Designing a minibinder against a ribonuclease

Target ribonuclease sequence: MSQETQNTTNKTRRTKQQPPLNKWFDYDSSCLEIGIDEAGRGPMLGRVYAAAVILPKEGDFKHDLMKDSKRFHSDKKIREAAEYIKKNAIAYHVAFSSEETIDQINIRNATHRAMHDAIRELIKPSENYQLLVDGNDFKPFTTFSDINGLVQIPHICIEGGDNKYTAIAAASILAKVERDNYIAKICNDNPELDVRYDILKNKGYGTKTHHEGIYKYGITKYHRKTFGVCRNYTVVNDPSVKN

Starting binder, 73 residues: MSEEEREALEELLQAAEIALKDINAFDRFLRELKRLLREEGQEEVLREFKRQMSAEIRRRGMEEFERRLNRII

The two are predicted to dock like this:
Amino acid sequence: MSQETQNTTNKTRRTKQQPPLNKWFDYDSSCLEIGIDEAGRGPMLGRVYAAAVILPKEGDFKHDLMKDSKRFHSDKKIREAAEYIKKNAIAYHVAFSSEETIDQINIRNATHRAMHDAIRELIKPSENYQLLVDGNDFKPFTTFSDINGLVQIPHICIEGGDNKYTAIAAASILAKVERDNYIAKICNDNPELDVRYDILKNKGYGTKTHHEGIYKYGITKYHRKTFGVCRNYTVVNDPSVKN
Amino acid sequence: MSEEEREALEELLQAAEIALKDINAFDRFLRELKRLLREEGQEEVLREFKRQMSAEIRRRGMEEFERRLNRII
């Protein structure tokens, strides 16, 4: 790839074409496939979100709009994709684990709890499912119903799955958009949060500007107190109060 | 308990939440759980499940469910 075909503000693109994502893990199965992904596992601030999505096998669902959430260049485009998924998926649910929960049970368990919560909201006793989970680490999901008794729903972990299957890509989009909404909301409610820590830009990740804010002002109630450098601080400055 | 056993326990406690809405569902849940864990030789998981579930049921004031728990496992 030797040249860019377009160079505008948020529309600059490499010219290399990506292969289309797979629509189905098992084309011949009668099981409903649930794509699962999280957003916000790595940040030092904010909630972790997880989404579960079932895409229709019939009709004209636009699978070509489904791509890894990190590949969207504009907030408008990812939000349009999210609204398309919400309107046209068979089912979806987005769940989260709070900053306090993350500190209490760690990020791995908090992420899996959010994934399990999202799955639990989707499933019906009358249907058979196959979970397609992004990554390589998933605690098995067991549920109970009067019809089926104890059932462990089969899963497969797919590394880079949000770049391989459209249902996982759809989950990545929903999880990211809902987490971005949360970040925007807390910054709107607490304007000093962005001023001090650059949160709207870094989304709570440990950038240089975020670390500099922590060094200068300490941490807030939205920080994950058990993460990295946050462990060296207590919540002493409320970002809603000028210092 | 091993890390896998602890993860299984957490999953089973979460699944039990569904059954806590109806005493007959809870009864079935407990009988199937007991059979499953004993067939797999996982008596420690069953014991810890009983301990944690009993504490949660007492905290919620669900006396009938606690009696059923103690009767079955």
């Amino acid at each position: 790839m030797s040249q860019e075909t377009q160079n505008t503000t948020n529309k600059t693109r490499r010219t290399k074409q990506q292969p289309p994502l797979n629509k189905w893990f098992d084309y011949d199965s009668s099981c409903l496939e649930i794509g699962i992904d999280e957003a916000g596992r790595g940040p030092m601030l904010g909630r972790v979100y997880a989404a579960a999505v079932i895409l229709p096998k019939e009709g004209d669902f636009k699978h070509d709009l489904m791509k890894d959430s990190k590949r969207f260049h504009s907030d408008k485009k990812i939000r349009e994709a999210a609204e398309y998924i919400k309107k046209n998926a068979i089912a979806y649910h987005v769940a989260f684990s709070s900053e306090e929960t993350i500190d209490q049970i760690n990020i791995r368990n908090a992420t899996h709890r959010a994934m399990h919560d999202a799955i639990r909201e989707l499933i019906k006793p009358s249907e058979n499912y196959q979970l397609l989970v992004d990554g390589n680490d998933f605690k098995p999901f067991t549920t109970f119903s009067d019809i089926n008794g104890l059932v462990q729903i089969p899963h497969i972990c797919i590394e880079g799955g949000d770049n391989k299957y459209t249902a996982i890509a759809a989950a990545s989009i929903l999880a990211k958009v809902e987490r971005d909404n949360y970040i925007a909301k807390i910054c709107n409610d607490n304007p000093e949060l962005d001023v001090r820590y650059d949160i709207l830009k870094n989304k709570g990740y440990g950038t240089k500007t975020h670390h500099e804010g922590i060094y200068k002002y300490g941490i807030t109630k939205y920080h994950r107190k058990t993460f990295g450098v946050c462990r060296n601080y207590t919540v002493v400055n409320d970002p809603s109060v000028k210092n | 308990m091993s890390e896998e056993e602890r993860e299984a326990l957490e999953e089973l406690l979460q699944a039990a939440e569904i059954a806590l809405k109806d005493i007959n569902a809870f009864d079935r849940f407990l009988r199937e759980l007991k059979r499953l864990l004993r067939e797999e030789g996982q008596e420690e998981v069953l014991r810890e499940f009983k301990r944690q579930m009993s504490a949660e049921i007492r905290r919620r004031g669900m006396e009938e469910f606690e009696r059923r728990l103690n009767r079955i496992i």

The site centres on target residues 139 to 150, a stretch of strands and loops beside a helix. The binder's first helix lies along target K139 to F144 and reaches target R120, while its second covers target F144 and L150. Structures and binding outcomes alike are computed here, not measured. Each step alters the current lead, the best design so far, and residues belong to the binder unless marked as the target's.

Problem 1. Is F29->L + E32->D predicted to be a help, a hindrance, or neither for binding?

Solution. A predicted hindrance. In the second helix, F29 rests against target F144 and L150, and E32 hydrogen-bonds to the backbone of target L150. The variant cannot be placed reliably, but leucine may cover this hydrophobic patch less fully than an aromatic ring. The starting design stays.

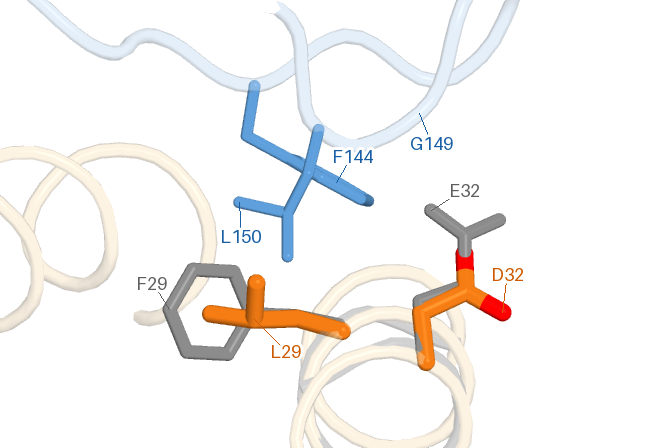
F29->L + E32->D overlaid on the earlier pose near target F144 and L150, with old side chains gray, new ones orange and target residues blue. Only one of the repeated predictions is pictured each time, with dashes for its possible hydrogen bonds; a bond that most other predictions lack is treated as absent in the text.

Problem 2. Does E7->D + E11->H compromise predicted recognition of the target?

Solution. Yes, modelled recognition suffers. In the first helix, E7 touches target K139, while E11 lies against target F141 and hydrogen-bonds to the backbone of target T142. No dependable binding mode emerges. Histidine's ring may be poorly shaped for that backbone bond.

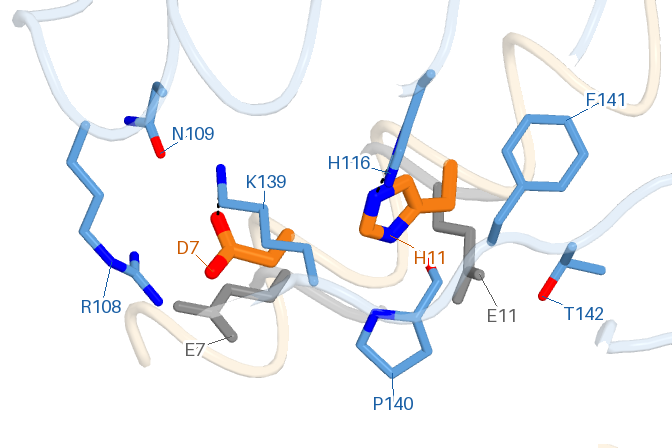
E7->D + E11->H beside target K139, F141 and T142.

Problem 3. Is the E11->K + A15->G variant expected to be a poorer binder than the current lead?

Solution. Yes, it is predicted to be poorer, and its position is uncertain. Lysine reverses the charge facing target F141 and T142. Glycine removes the methyl group that meets target T143 and tends to loosen helices. Either could be responsible.

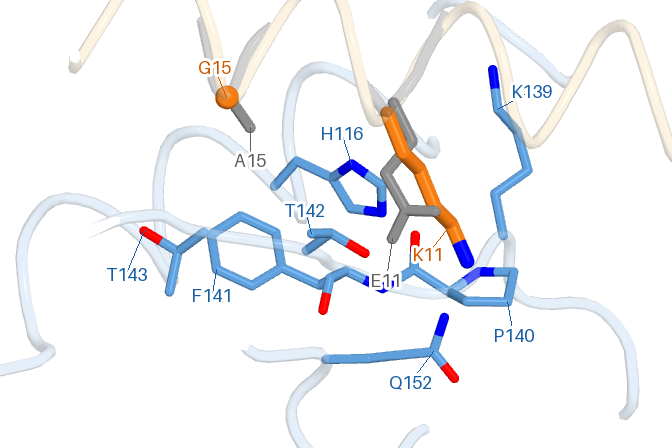
E11->K + A15->G overlaid on the earlier pose near target F141, T142 and T143.

Problem 4. Which is predicted to bind more tightly, the F29->M + E32->S variant or the current lead?

Solution. The current lead is. Flexible methionine replaces the ring beside target F144, and serine offers less reach toward target L150 than glutamate. The second helix may lose packing, though the new contacts cannot be established.

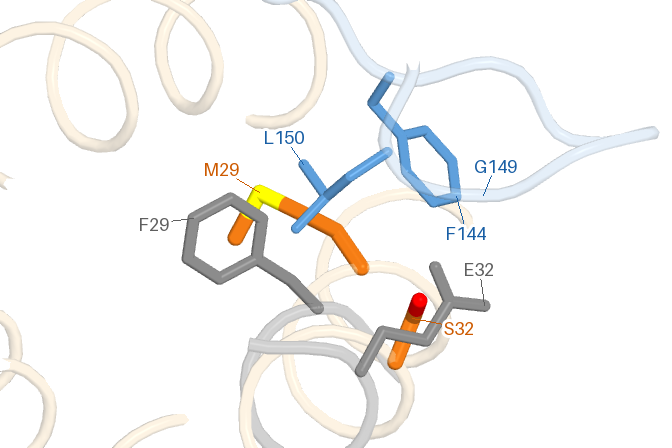
F29->M + E32->S beside target F144, G149 and L150.

Problem 5. Is E3->T + L33->F likely to make the binder stickier toward the target?

Solution. No, it is predicted to be less sticky. E3, near the start of the first helix, has no lasting target contact, and L33 in the second only grazes target L150. The variant has no trustworthy placement, and these sparse contacts do not explain the loss.

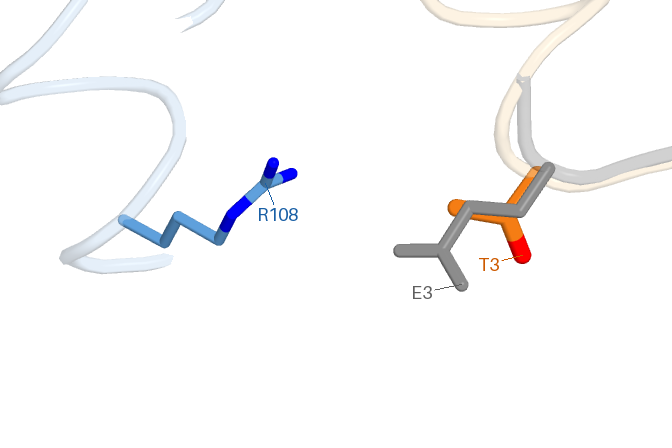
E3->T overlaid on the earlier pose near target R108.

Problem 6. Would A19->F + F29->L disrupt modelled binding?

Solution. Yes, binding is predicted to be disrupted. A19 and F29 meet target F144 from different helices. Enlarging one while shrinking the other may spoil the fit around that ring, although the resulting arrangement is unresolved.

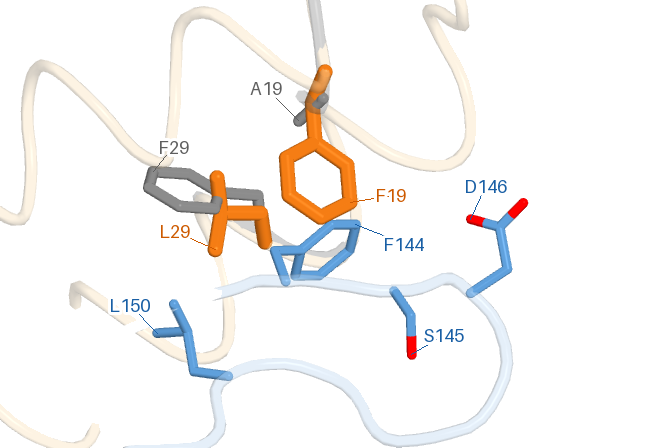
A19->F + F29->L overlaid on the earlier pose near target F144 and L150.

Problem 7. What is the computed verdict on E7->Q + A19->M: a help, a hindrance, or neither?

Solution. A hindrance to predicted binding, with no clear docking position. Glutamine removes the negative charge near target K139, and methionine adds bulk beside target F144. Both larger residues tried at position 19 accompany losses, suggesting limited room, but neither is tested alone.

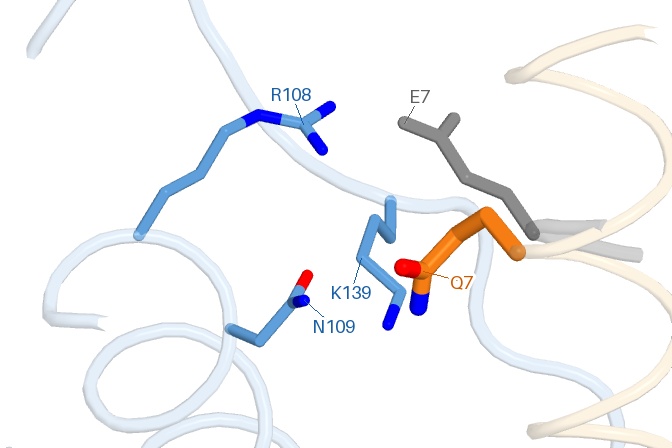
E7->Q overlaid on the earlier pose near target R108, N109 and K139.

Problem 8. Does Q14->S + A25->L compromise modelled recognition?

Solution. Yes, recognition is predicted to weaken, so the starting design remains the current lead. Q14 leans on target R120, and A25 in the second helix sits against target F144. Serine may fall short and leucine may crowd the ring, but no reliable complex confirms either idea.

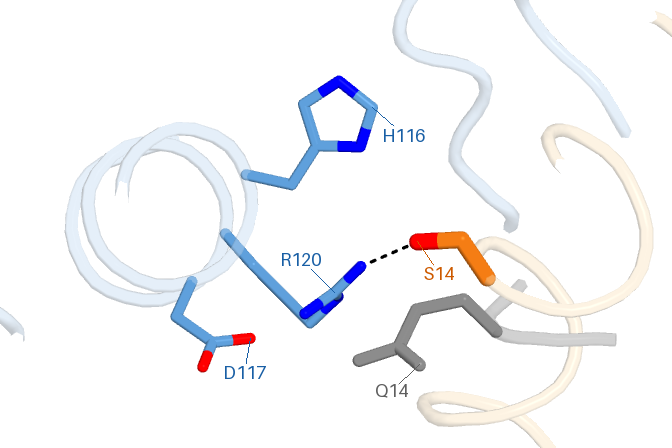
Q14->S beside target H116, D117 and R120.

Problem 9. Is the E11->Q + Q14->K variant a poorer predicted binder than the current lead?

Solution. No, it is predicted to be far better, and both replacements carry forward. Q11 keeps the contact with target F141 and the backbone bond to target T142, and adds a bond to the backbone of target P140. Unlike a carboxylate, its amide can both donate and accept hydrogen bonds. K14 still leans on target R120 and gains a salt bridge to target D117, despite the nearby positive charges of target R113 and R120. Either replacement or both may drive the gain.

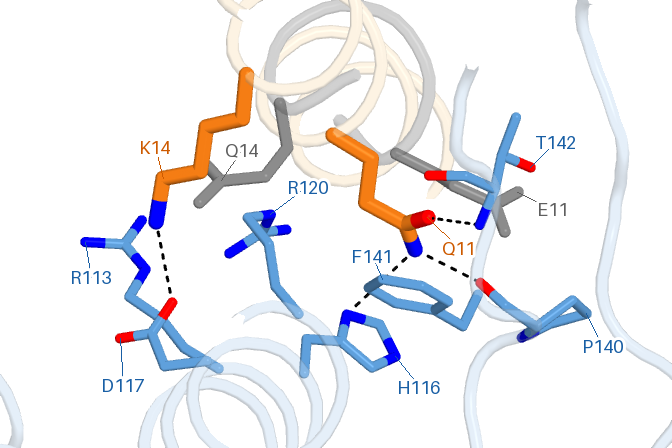
E11->Q + Q14->K beside target D117, R120, P140 and T142.

Problem 10. Compare the E4->S + L12->G variant with the current lead: which is expected to bind more tightly?

Solution. The current lead, by a wide predicted margin. Serine loses E4's salt bridge to target R108, and glycine loses L12's light touch on target T142 and L150. Although L36 gains contact with target L150, Q11 and A15 lose their packing against target F141 and T143, respectively. Glycine may unsettle the first helix.

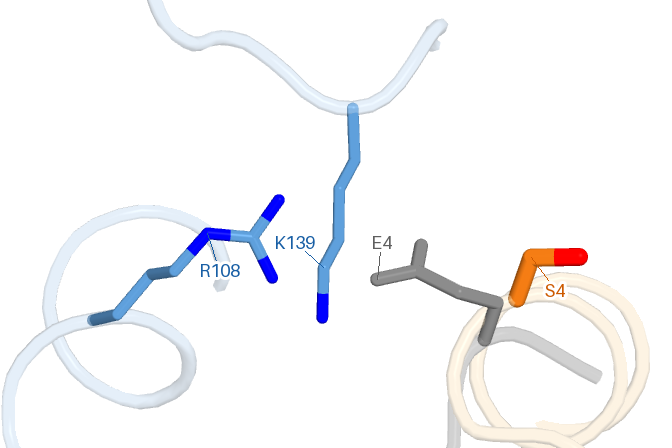
E4->S beside target R108 and K139.

Problem 11. Is E7->K + L33->M likely to make the binder stickier?

Solution. No, it is expected to be far less sticky. In the current lead, E7 meets target N109 and K139, and L33 rests on target L150. The variant finds no convincing placement. Repulsion between K7 and target K139 is plausible, as is poorer packing by methionine.

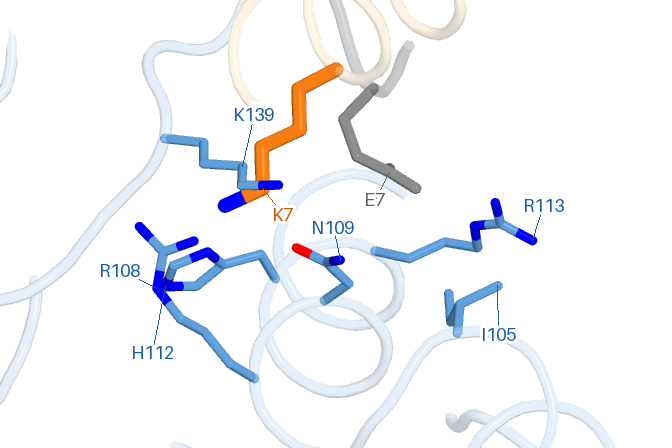
E7->K overlaid on the earlier pose near target N109, R113 and K139.

Problem 12. Would E7->A + E32->D disrupt predicted binding?

Solution. No, it enhances modelled binding, and the variant becomes the current lead. A7 keeps contact with target K139 but loses target N109. The shorter D32 preserves the backbone bond to target L150 and also nestles against that residue, as L12 now does, while Q11 loses its packing on target F141. Since D32 is acceptable here, F29->L becomes the likelier cause of the loss in step 1, though the backgrounds differ.

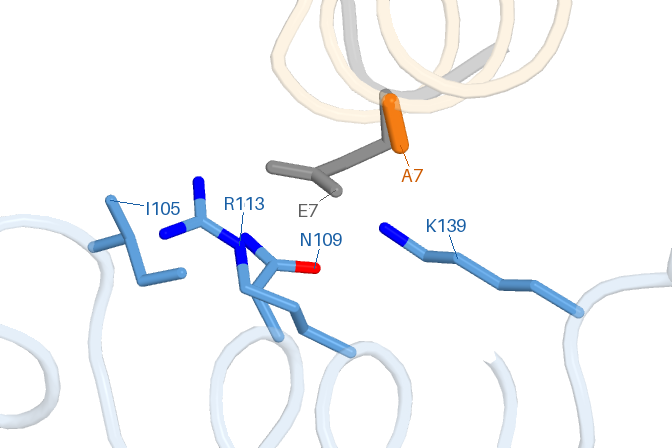
E7->A beside target N109, R113 and K139.

Problem 13. Is E10->R + Q11->R a help, a hindrance, or neither for computed binding?

Solution. A large predicted hindrance. E10 forms a salt bridge with target R113, while Q11 touches target H116 and bonds to the backbone of target P140 and T142. The new contacts are unknown, but R10 could repel target R113, and R11 may be too long to keep those bonds.

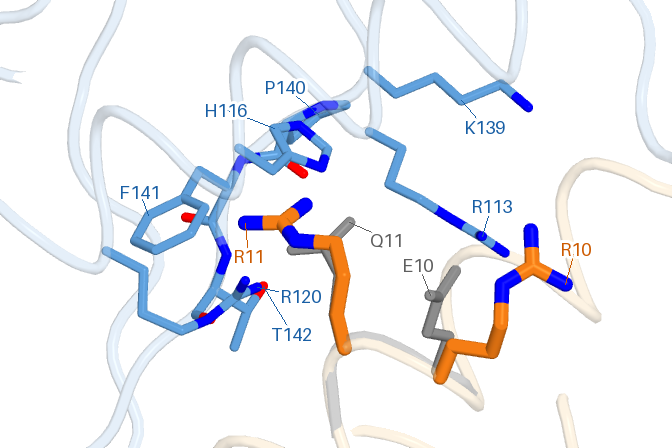
E10->R + Q11->R overlaid on the earlier pose near target R113, P140 and T142.

Problem 14. Does E4->R + Q11->Y compromise predicted recognition?

Solution. Yes, modelled recognition is severely compromised, leaving the binder's position in doubt. E4 only brushes target R108 and K139, but arginine would bring like charge toward both. Tyrosine replaces Q11's backbone-bonding amide with a bulky ring that may not fit.

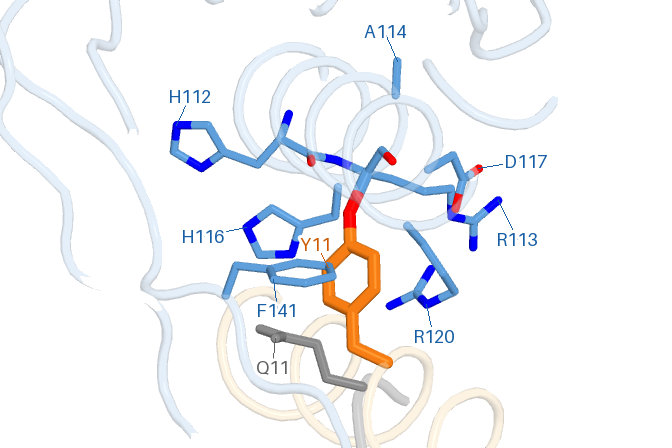
Q11->Y beside target H116, R120 and F141.

Problem 15. Is the K14->S + D32->W variant expected to be a poorer binder than the current lead?

Solution. Yes, it is predicted to be far poorer. Serine cannot reproduce K14's salt bridge to target D117, and tryptophan may crowd the spot where D32 bonds to the backbone of target L150. Without a dependable complex, the cause remains an inference.

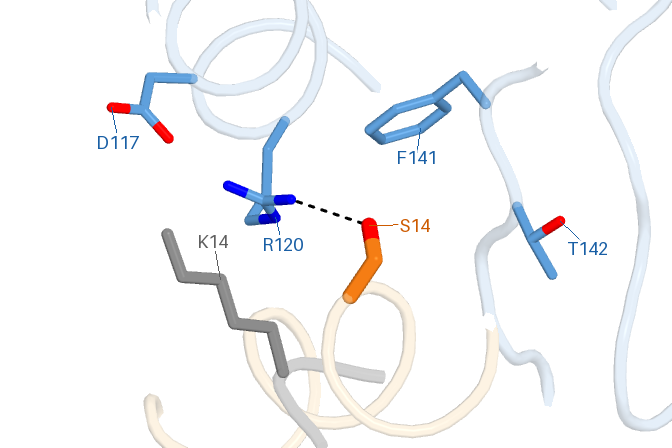
K14->S beside target D117 and R120.

Problem 16. Which is modelled to bind more tightly, the A7->W + I57->L variant or the current lead?

Solution. The variant, by a large predicted margin, and both replacements are kept. Whereas A7 touches only target K139, W7 also spreads across target N109, H112, R113 and H116. Its broad indole ring suits histidine rings and the long side chains of arginine and lysine. E3 loses a hydrogen bond to target N106, and Q11 now hydrogen-bonds to target H116 instead of packing against it. Position 57, in the third helix, has no persistent target contact before or after, so W7 is the likelier contributor, although it is not tested alone.

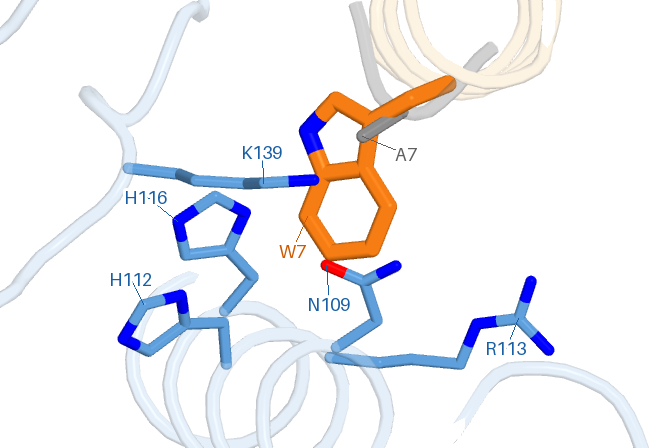
A7->W beside target N109, H112, R113, H116 and K139.

The best design overall carries E7->W + E11->Q + Q14->K + E32->D + I57->L and is predicted to bind far better than the start.

Final sequence: MSEEERWALEQLLKAAEIALKDINAFDRFLRDLKRLLREEGQEEVLREFKRQMSAELRRRGMEEFERRLNRII

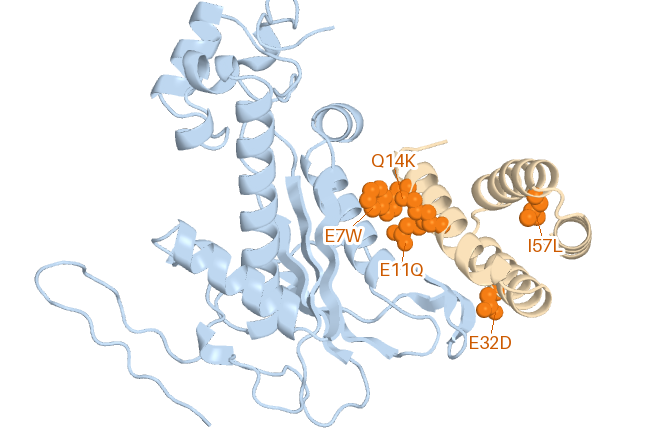
The whole final complex, with the target pale blue, the binder pale orange and side chains that differ from the start as orange spheres.

Along the first helix, the predictions favor a broad aromatic at position 7 against the target helix, glutamine at 11 for the backbone of target P140 and T142, and complementary charges: E10 for target R113, K14 for target D117 and K21 for target D146. They also favor hydrophobic cover, with A15 on target T143, I18, A19, A25 and F29 around target F144, and L12, F29 and L33 on target L150. R28 and the short acidic D32 add bonds to the backbone of target D146 and L150, respectively.

Because every step pairs two replacements, single-position advice is tentative. The predictions lean against glycine in the first helix, bulk at 19 or 25, losing the ring at 29, serine at 14, serine or tryptophan at 32, rings at 11, and positive charge at 7, 10 or 11.